# Substitutions in a minibinder against a HicB family antitoxin

The target was a toxin-antitoxin system HicB family antitoxin from Actinomycetes.

Target sequence: MSKAVGTPRLADRFSYSVSYSTDDGSFVATVAEFPSLSWIAEERRAAEDGLVAVVEEVLLDMEHSGESVPQPFGERVFSGKFNLRLPTSLHRELALRAEREHQSLNTVVVSLLSRRT

Starting binder sequence: SEKERIEKAFLESVRAYRASGIGNLVDVSKEVKDPKKYVAIWKLHREVLKNPNLSEEEVRKEVREFLDKLLQ

Computed backbone of the complex, before any changes:
Amino acid sequence: MSKAVGTPRLADRFSYSVSYSTDDGSFVATVAEFPSLSWIAEERRAAEDGLVAVVEEVLLDMEHSGESVPQPFGERVFSGKFNLRLPTSLHRELALRAEREHQSLNTVVVSLLSRRT
Amino acid sequence: SEKERIEKAFLESVRAYRASGIGNLVDVSKEVKDPKKYVAIWKLHREVLKNPNLSEEEVRKEVREFLDKLLQ
Repeated sequence: MSKAVGTPRLADRFSYSVSYSTDDGSFVATVAEFPSLSWIAEERRAAEDGLVAVVEEVLLDMEHSGESVPQPFGERVFSGKFNLRLPTSLHRELALRAEREHQSLNTVVVSLLSRRT
Repeated sequence: SEKERIEKAFLESVRAYRASGIGNLVDVSKEVKDPKKYVAIWKLHREVLKNPNLSEEEVRKEVREFLDKLLQ
């Protein structure tokens, strides 16, 4: 019998990662929205579940203190547009490259960034 | 002791943060399994990191006093 599915709790909507640490012989959980928080356990699920419990406690503490909680990264809206300021020499180099490759400046920049991410 | 291990892990994290901009509390989580106590230590860690002028000895003293209260 499956449980009804509703909106997950805020603590469950953050960006968790779990990695195995060979130095510690254990799994380490981290969460992008709270960079210094971590949790270690011998099993992968226990590391993640423990960190979720820690995050729940942080959120309660923030509510009591009136501190603003971070928005889950996956819920942030990214338009794909932003203003970029560049050194004039770099701007010229990118413009020259775009002209030689018969592409827009935007296309050249996106291509270069995609190779490095 | 438990307190001494937690203090050491805390100081190592502060030292790592000051050196590289990255300090986590993984080694604290090896010793502290109560989420409420872990969060209390995490709050102190955030405050210490905001104040780069505290010496390591001042940090050690603050952590020790905090843990004495927290772990009664």

Every structure and every effect on binding described here was predicted by computation, not measured.

## Design 1: K33M

K33M was predicted to impair binding relative to the starting design, the first incumbent. Lysine and methionine alike only grazed the target's W39 and I40 from this loop, so the local contacts explained little. Elsewhere, binder P35 gained contact with target W39, but binder V26 and S29 lost their hold on target I40, and binder W42 left target F34.

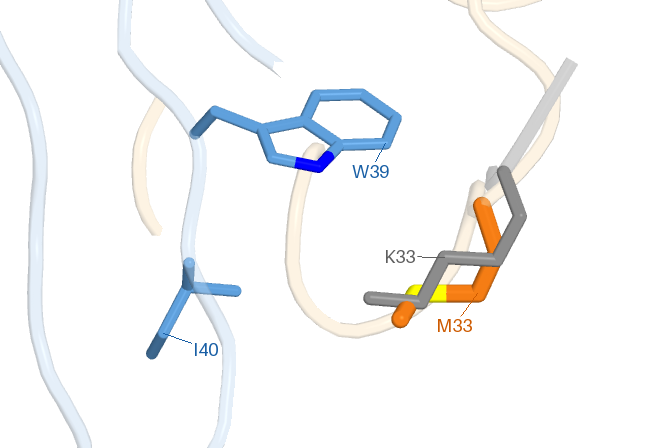
K33M beside target W39 and I40, with the old side chain in gray, the new one in orange and target residues in blue. The close-ups each come from a single predicted structure, whose polar contacts are dashed; the discussion ignores those that don't recur across predictions.

## Design 2: Y38F and W42F

With Y38F and W42F, predicted affinity decreased. In the binder's third helix, Y38 had hydrogen-bonded to the backbone of target S38, and W42 to target S36. Phenylalanine has no polar group to make either bond. F38 still lay against target W39 and V54, while the smaller F42 kept target L37 and V58 but lost F34 and S36. Either substitution could have been responsible.

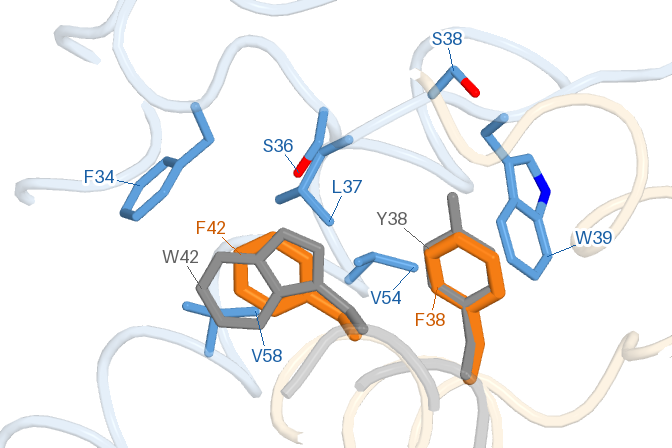
Y38F and W42F with target F34, S36, L37, S38, W39, V54 and V58.

## Design 3: K30H

The K30H design was predicted to bind more weakly. Histidine, in the second helix, still touched target D24 and I40, but lysine's salt bridge to D24 was gone. A shorter, mostly neutral side chain was probably a poorer partner for that carboxylate.

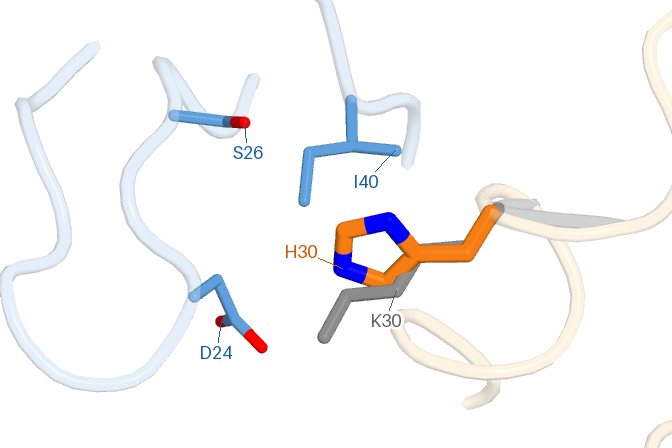
K30H with target D24, S26 and I40.

## Design 4: L25P and R46K

Together, L25P and R46K were predicted to impair binding. Binder L25 had made a backbone-to-backbone hydrogen bond with target S36. Proline, which has no amide hydrogen, rested against target S36, L37 and S38 without that bond, and the neighboring binder V26 lost its own bond to S38. In the third helix, lysine kept the charge of R46 but not its salt bridge to target E67, perhaps for lack of reach. The two effects could not be separated.

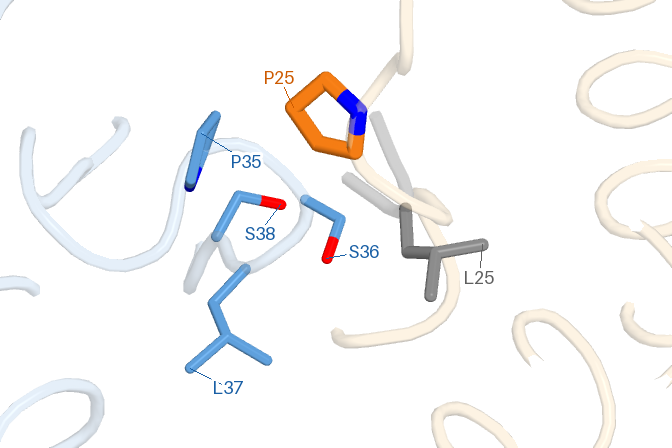
L25P with target P35, S36, L37 and S38.

## Design 5: K30L and Y38S

Predicted affinity decreased sharply with K30L and Y38S. No reliable bound arrangement emerged, so the new contacts could not be read. Leucine cannot form the salt bridge that K30 had made with target D24, and serine lacks the ring that Y38 had laid against target W39 and V54. Losing both may have left the binder poorly anchored.

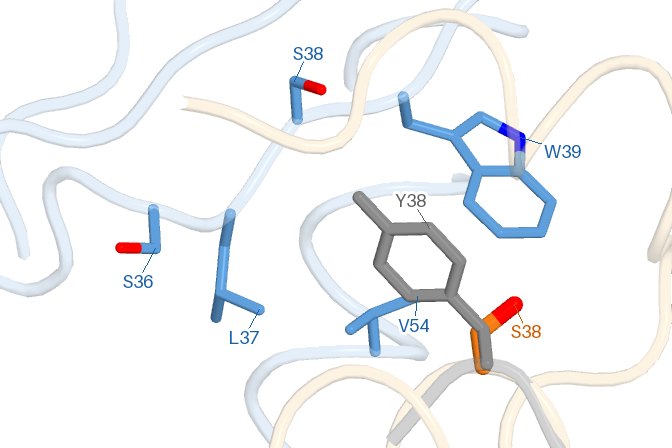
Y38S with target S36, L37, S38, W39 and V54.

## Design 6: K36E and Y38A

The design carrying K36E and Y38A was predicted to bind more weakly. Binder K36 had rested against target E57, and glutamate put a like charge beside that acid. Alanine at binder position 38 still touched target W39 but gave up V54 and the hydrogen bond to S38. Both repulsion and lost packing were plausible causes.

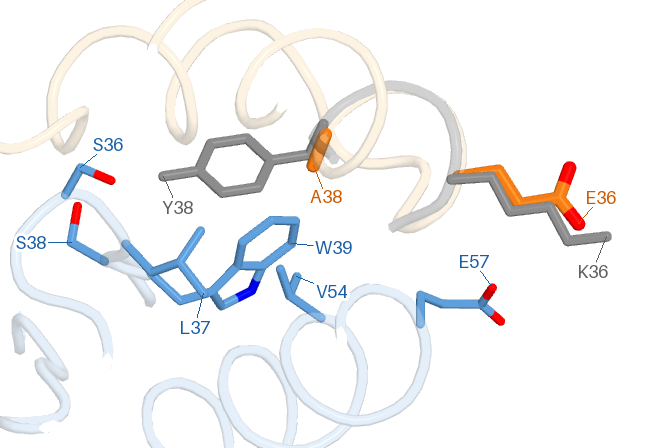
K36E and Y38A with target S36, L37, S38, W39, V54 and E57.

## Design 7: N24I

N24I decreased predicted affinity. The binder's loop asparagine had only brushed target S36 and S38, whereas isoleucine settled against S36. Closer contact brought no benefit, possibly because a hydrophobic side chain was a poor match for these polar serines.

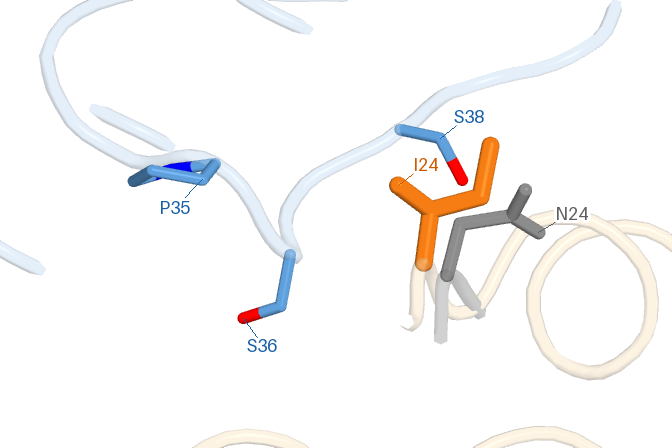
N24I with target P35, S36 and S38.

## Design 8: R46P

R46P was predicted to impair binding severely. The salt bridge to target E67 vanished, and proline made no lasting contact in its place. Proline also interrupts helical hydrogen bonding, which may have added to the cost. New contacts from binder N24 to target S36 and from binder K33 to the backbone of target I40 did not compensate.

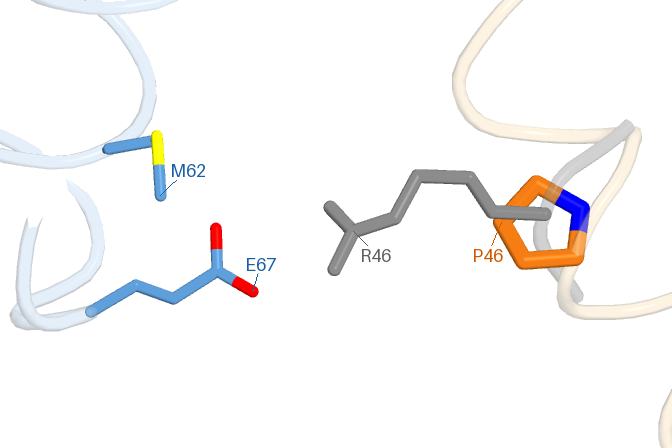
R46P with target M62 and E67.

## Design 9: V26A

V26A was predicted to improve binding, and this design became the incumbent. Valine, in the second helix, had touched target V28, S38 and I40 and made a backbone hydrogen bond to S38. Alanine kept the contact with I40 but lost V28 and the hydrogen bond. Meanwhile, binder N24 settled against target S36 and S38, and binder K30 no longer pressed against target D24. The smaller side chain may have let the preceding loop sit more comfortably on the target.

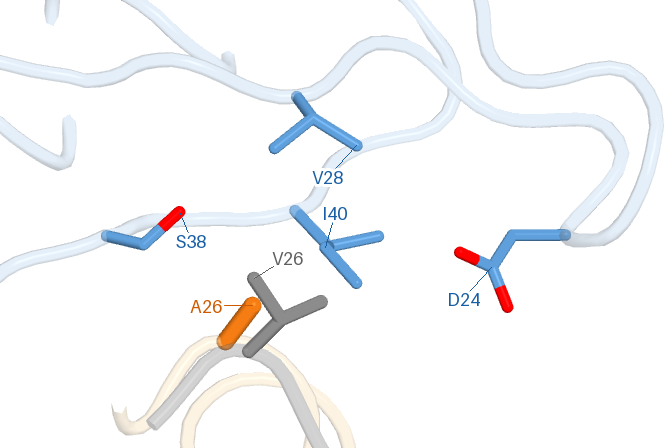
V26A with target D24, V28, S38 and I40.

## Design 10: K36R and W42L

Against the new incumbent, K36R with W42L was predicted to bind far more weakly. Arginine preserved both the positive charge and the contact with target E57. Leucine kept only target L37, surrendering F34, V58 and the hydrogen bond to S36. The binder's loop also loosened, with N24 leaving target S36 and S38 and L25 losing its backbone bond. Removal of the tryptophan seemed the likelier cause, though it was not tested alone.

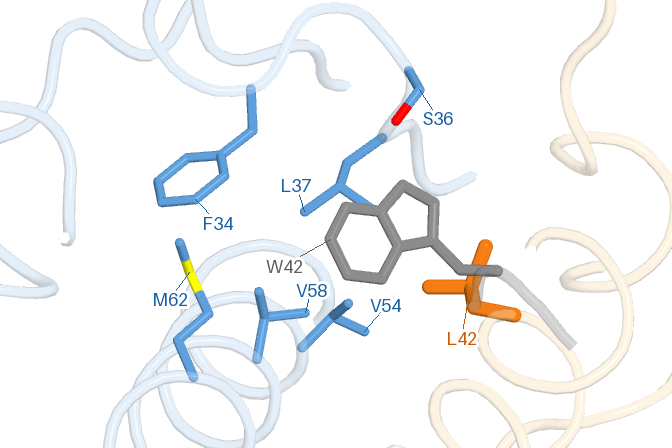
W42L with target F34, S36, L37, V54, V58 and M62.

## Design 11: N24F

With N24F, predicted affinity decreased. Phenylalanine retained asparagine's contacts with target S36 and S38 and reached target T30, while binder A26 regained the backbone bond to S38. These gains did not explain the outcome. As with isoleucine, a nonpolar group may have been ill suited to a patch lined with hydroxyls.

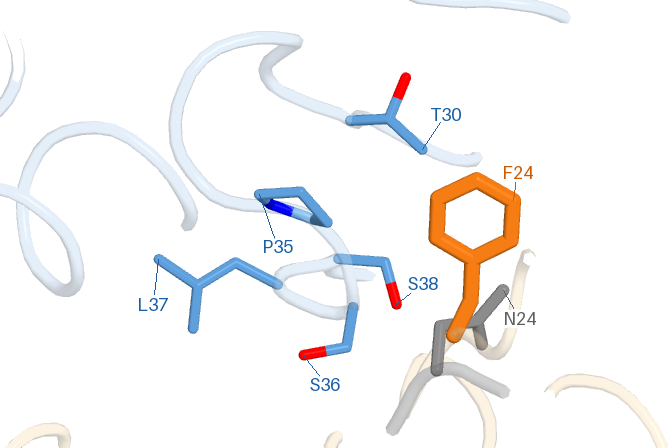
N24F with target T30, P35, S36, L37 and S38.

## Design 12: H45Y and D68E

The design with H45Y and D68E was predicted to bind more tightly and became the incumbent, carrying V26A forward as well. Histidine had made no steady contact from the third helix, whereas the longer tyrosine reached target S36. Position 68, in the binder's fourth helix, stayed clear of the target with either acid. The tyrosine offered the more direct explanation, but glutamate generally favors helices more than aspartate does and may also have helped.

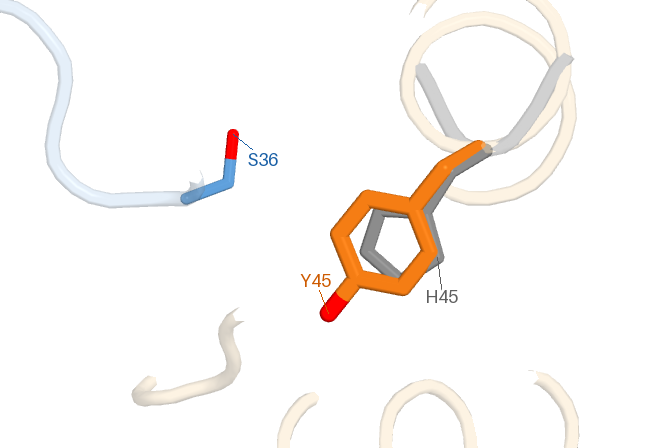
H45Y with target S36.

## Design 13: D27E and V32P

D27E combined with V32P was predicted to impair binding. Lengthening the acid at binder position 27 left a negative charge near target D24, and proline removed the faint contact between binder V32 and target W39. Binder K33 gained contacts with target W39 and I40, and binder A26 bonded to target S38, but binder N24 slipped off that serine. These mixed changes pointed to no single cause.

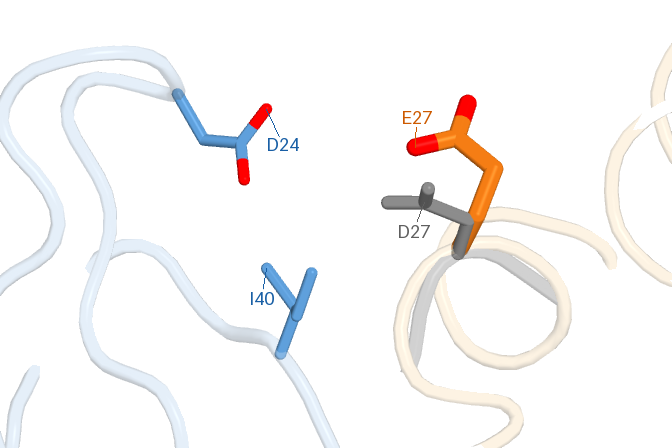
D27E with target D24 and I40.

## Design 14: K3L and A26V

Predicted affinity decreased with K3L and A26V. Binder position 3, in the first helix, had no steady target contact before or after. Alanine at position 26 had been touching target S38 and I40. Valine restored the contact with target V28 and the backbone bond to S38, but binder N24 lost its contact with S38, broadly reversing the changes of design 9.

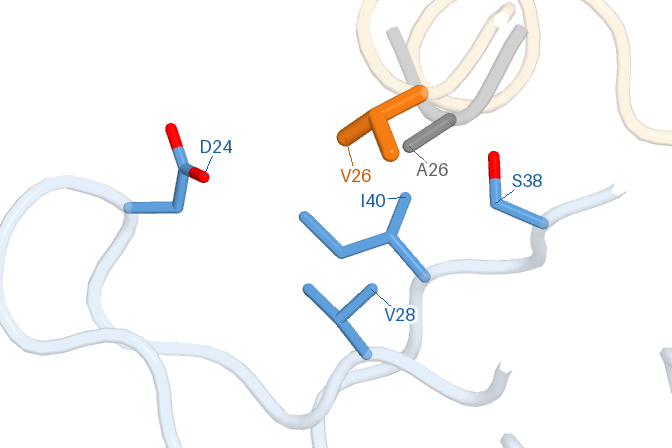
A26V with target D24, V28, S38 and I40.

## Design 15: A26V and P35I

A26V with P35I left predicted affinity about the same, and the incumbent stayed. Valine again reached target V28, and binder N24 again left target S38. In the third helix, proline had touched target A53 and V54, and isoleucine extended this to W39 and E57, although binder K36 lost contact with E57. The broader packing may have offset a cost from valine.

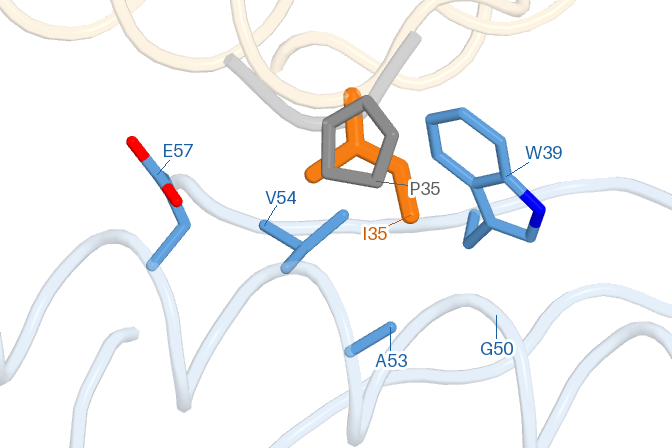
P35I with target W39, G50, A53, V54 and E57.

## Design 16: A26V

On its own, A26V was predicted to impair binding. Valine traded alanine's packing against target S38 and I40 for contact with V28 and a backbone bond to S38. Binder N24 once more lost target S38. This isolated reversal supported the preference for alanine, perhaps because a branched side chain shifts the adjoining loop.

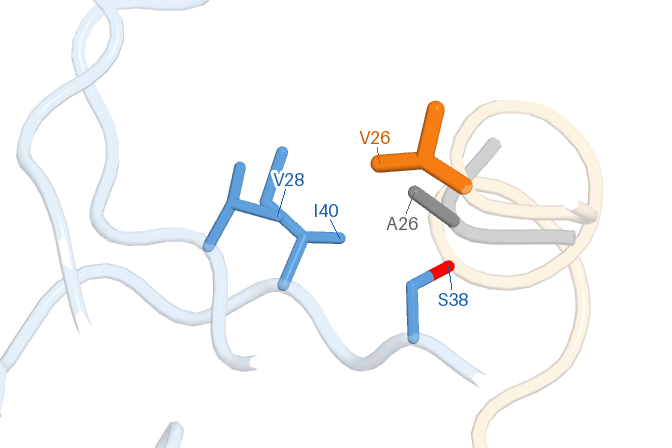
A26V with target V28, S38 and I40.

## Design 17: R46N

The R46N design was predicted to bind much more weakly. Short, neutral asparagine lost the salt bridge to target E67 and only skimmed target S36. New hydrogen bonds from binder N24 and A26 to target S38 did not make up for it. Since asparagine disrupts a helix much less than proline, the missing salt bridge was the likeliest common cause here and in design 8.

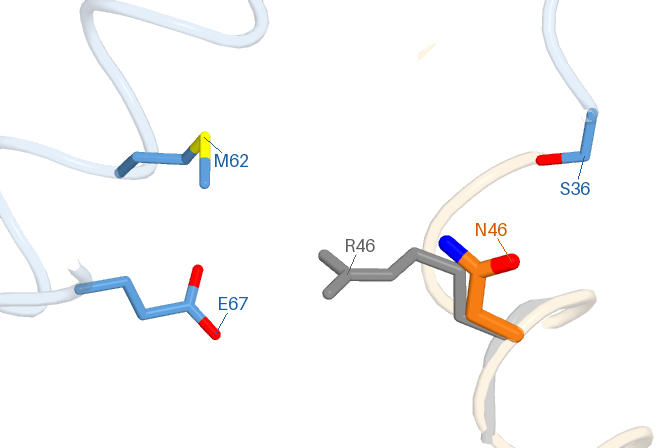
R46N with target S36, M62 and E67.

## Design 18: P35I and V63A

P35I and V63A produced no appreciable change in predicted affinity, and neither was kept. Isoleucine again added target W39 and E57 to proline's contacts with A53 and V54, and binder K33 engaged target W39 and I40. Position 63, in the binder's fourth helix, made no steady target contact either way. The extra contacts gave no net gain, although a cost from V63A could have hidden a benefit.

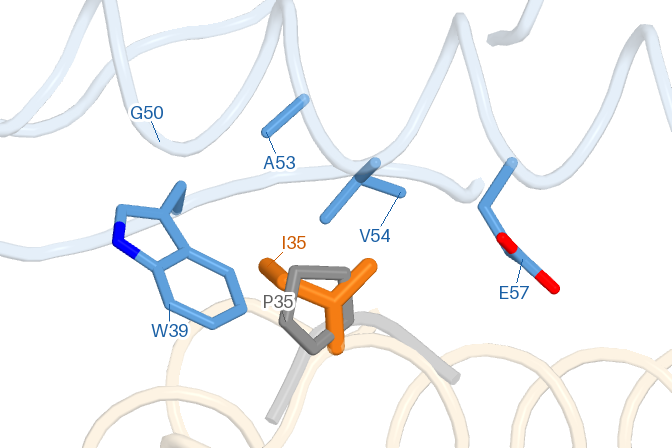
P35I with target W39, G50, A53, V54 and E57.

## The final design

The best design overall was design 12, which carried V26A, H45Y and D68E. It was predicted to bind far more tightly than the starting design, with a confidently modelled interface.

Final binder sequence: SEKERIEKAFLESVRAYRASGIGNLADVSKEVKDPKKYVAIWKLYREVLKNPNLSEEEVRKEVREFLEKLLQ

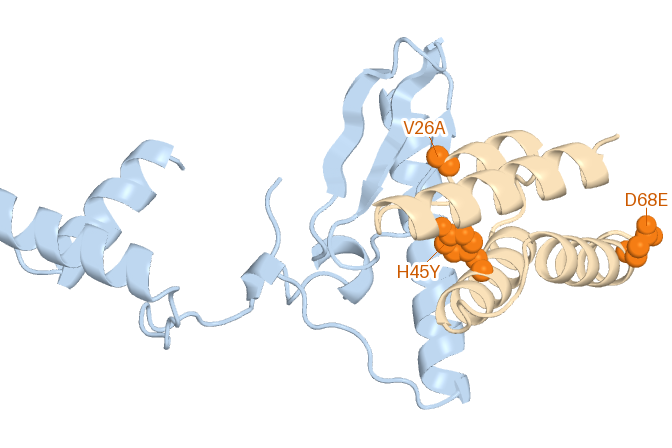
The final complex, with the target in pale blue, the binder in pale orange and the side chains that differ from the start as orange spheres.

## What this target wants from a binder

The predictions favored a third helix that combined large aromatics with positive charges. Binder W42 covered target F34, L37 and V58 while hydrogen-bonding to S36, and binder Y38 covered target W39 and V54 while bonding to S38. Every design that shrank either residue had lower predicted affinity, though none changed them singly. Binder P35 and V39 completed the nonpolar face, where isoleucine appeared tolerable at position 35. Tyrosine at binder position 45 added contact with target S36, sharing its predicted gain with D68E.

Around this core, the target's acids were met by binder cations: D24 by K30, E57 by K36, D61 by K43 and E67 by R46. The evidence was strongest for arginine at position 46, followed by lysine at position 30, while K43 was never varied.

Along target S36 to I40, the predictions favored asparagine at binder position 24, alanine at 26 and intact hydrogen bonds from binder L25 and S29 to the target backbone. They argued against bulky hydrophobic residues at position 24, valine at 26 and loss of the salt bridges, and less directly against proline at 25 or an acid at 36. Added contact alone was no assurance of tighter predicted binding.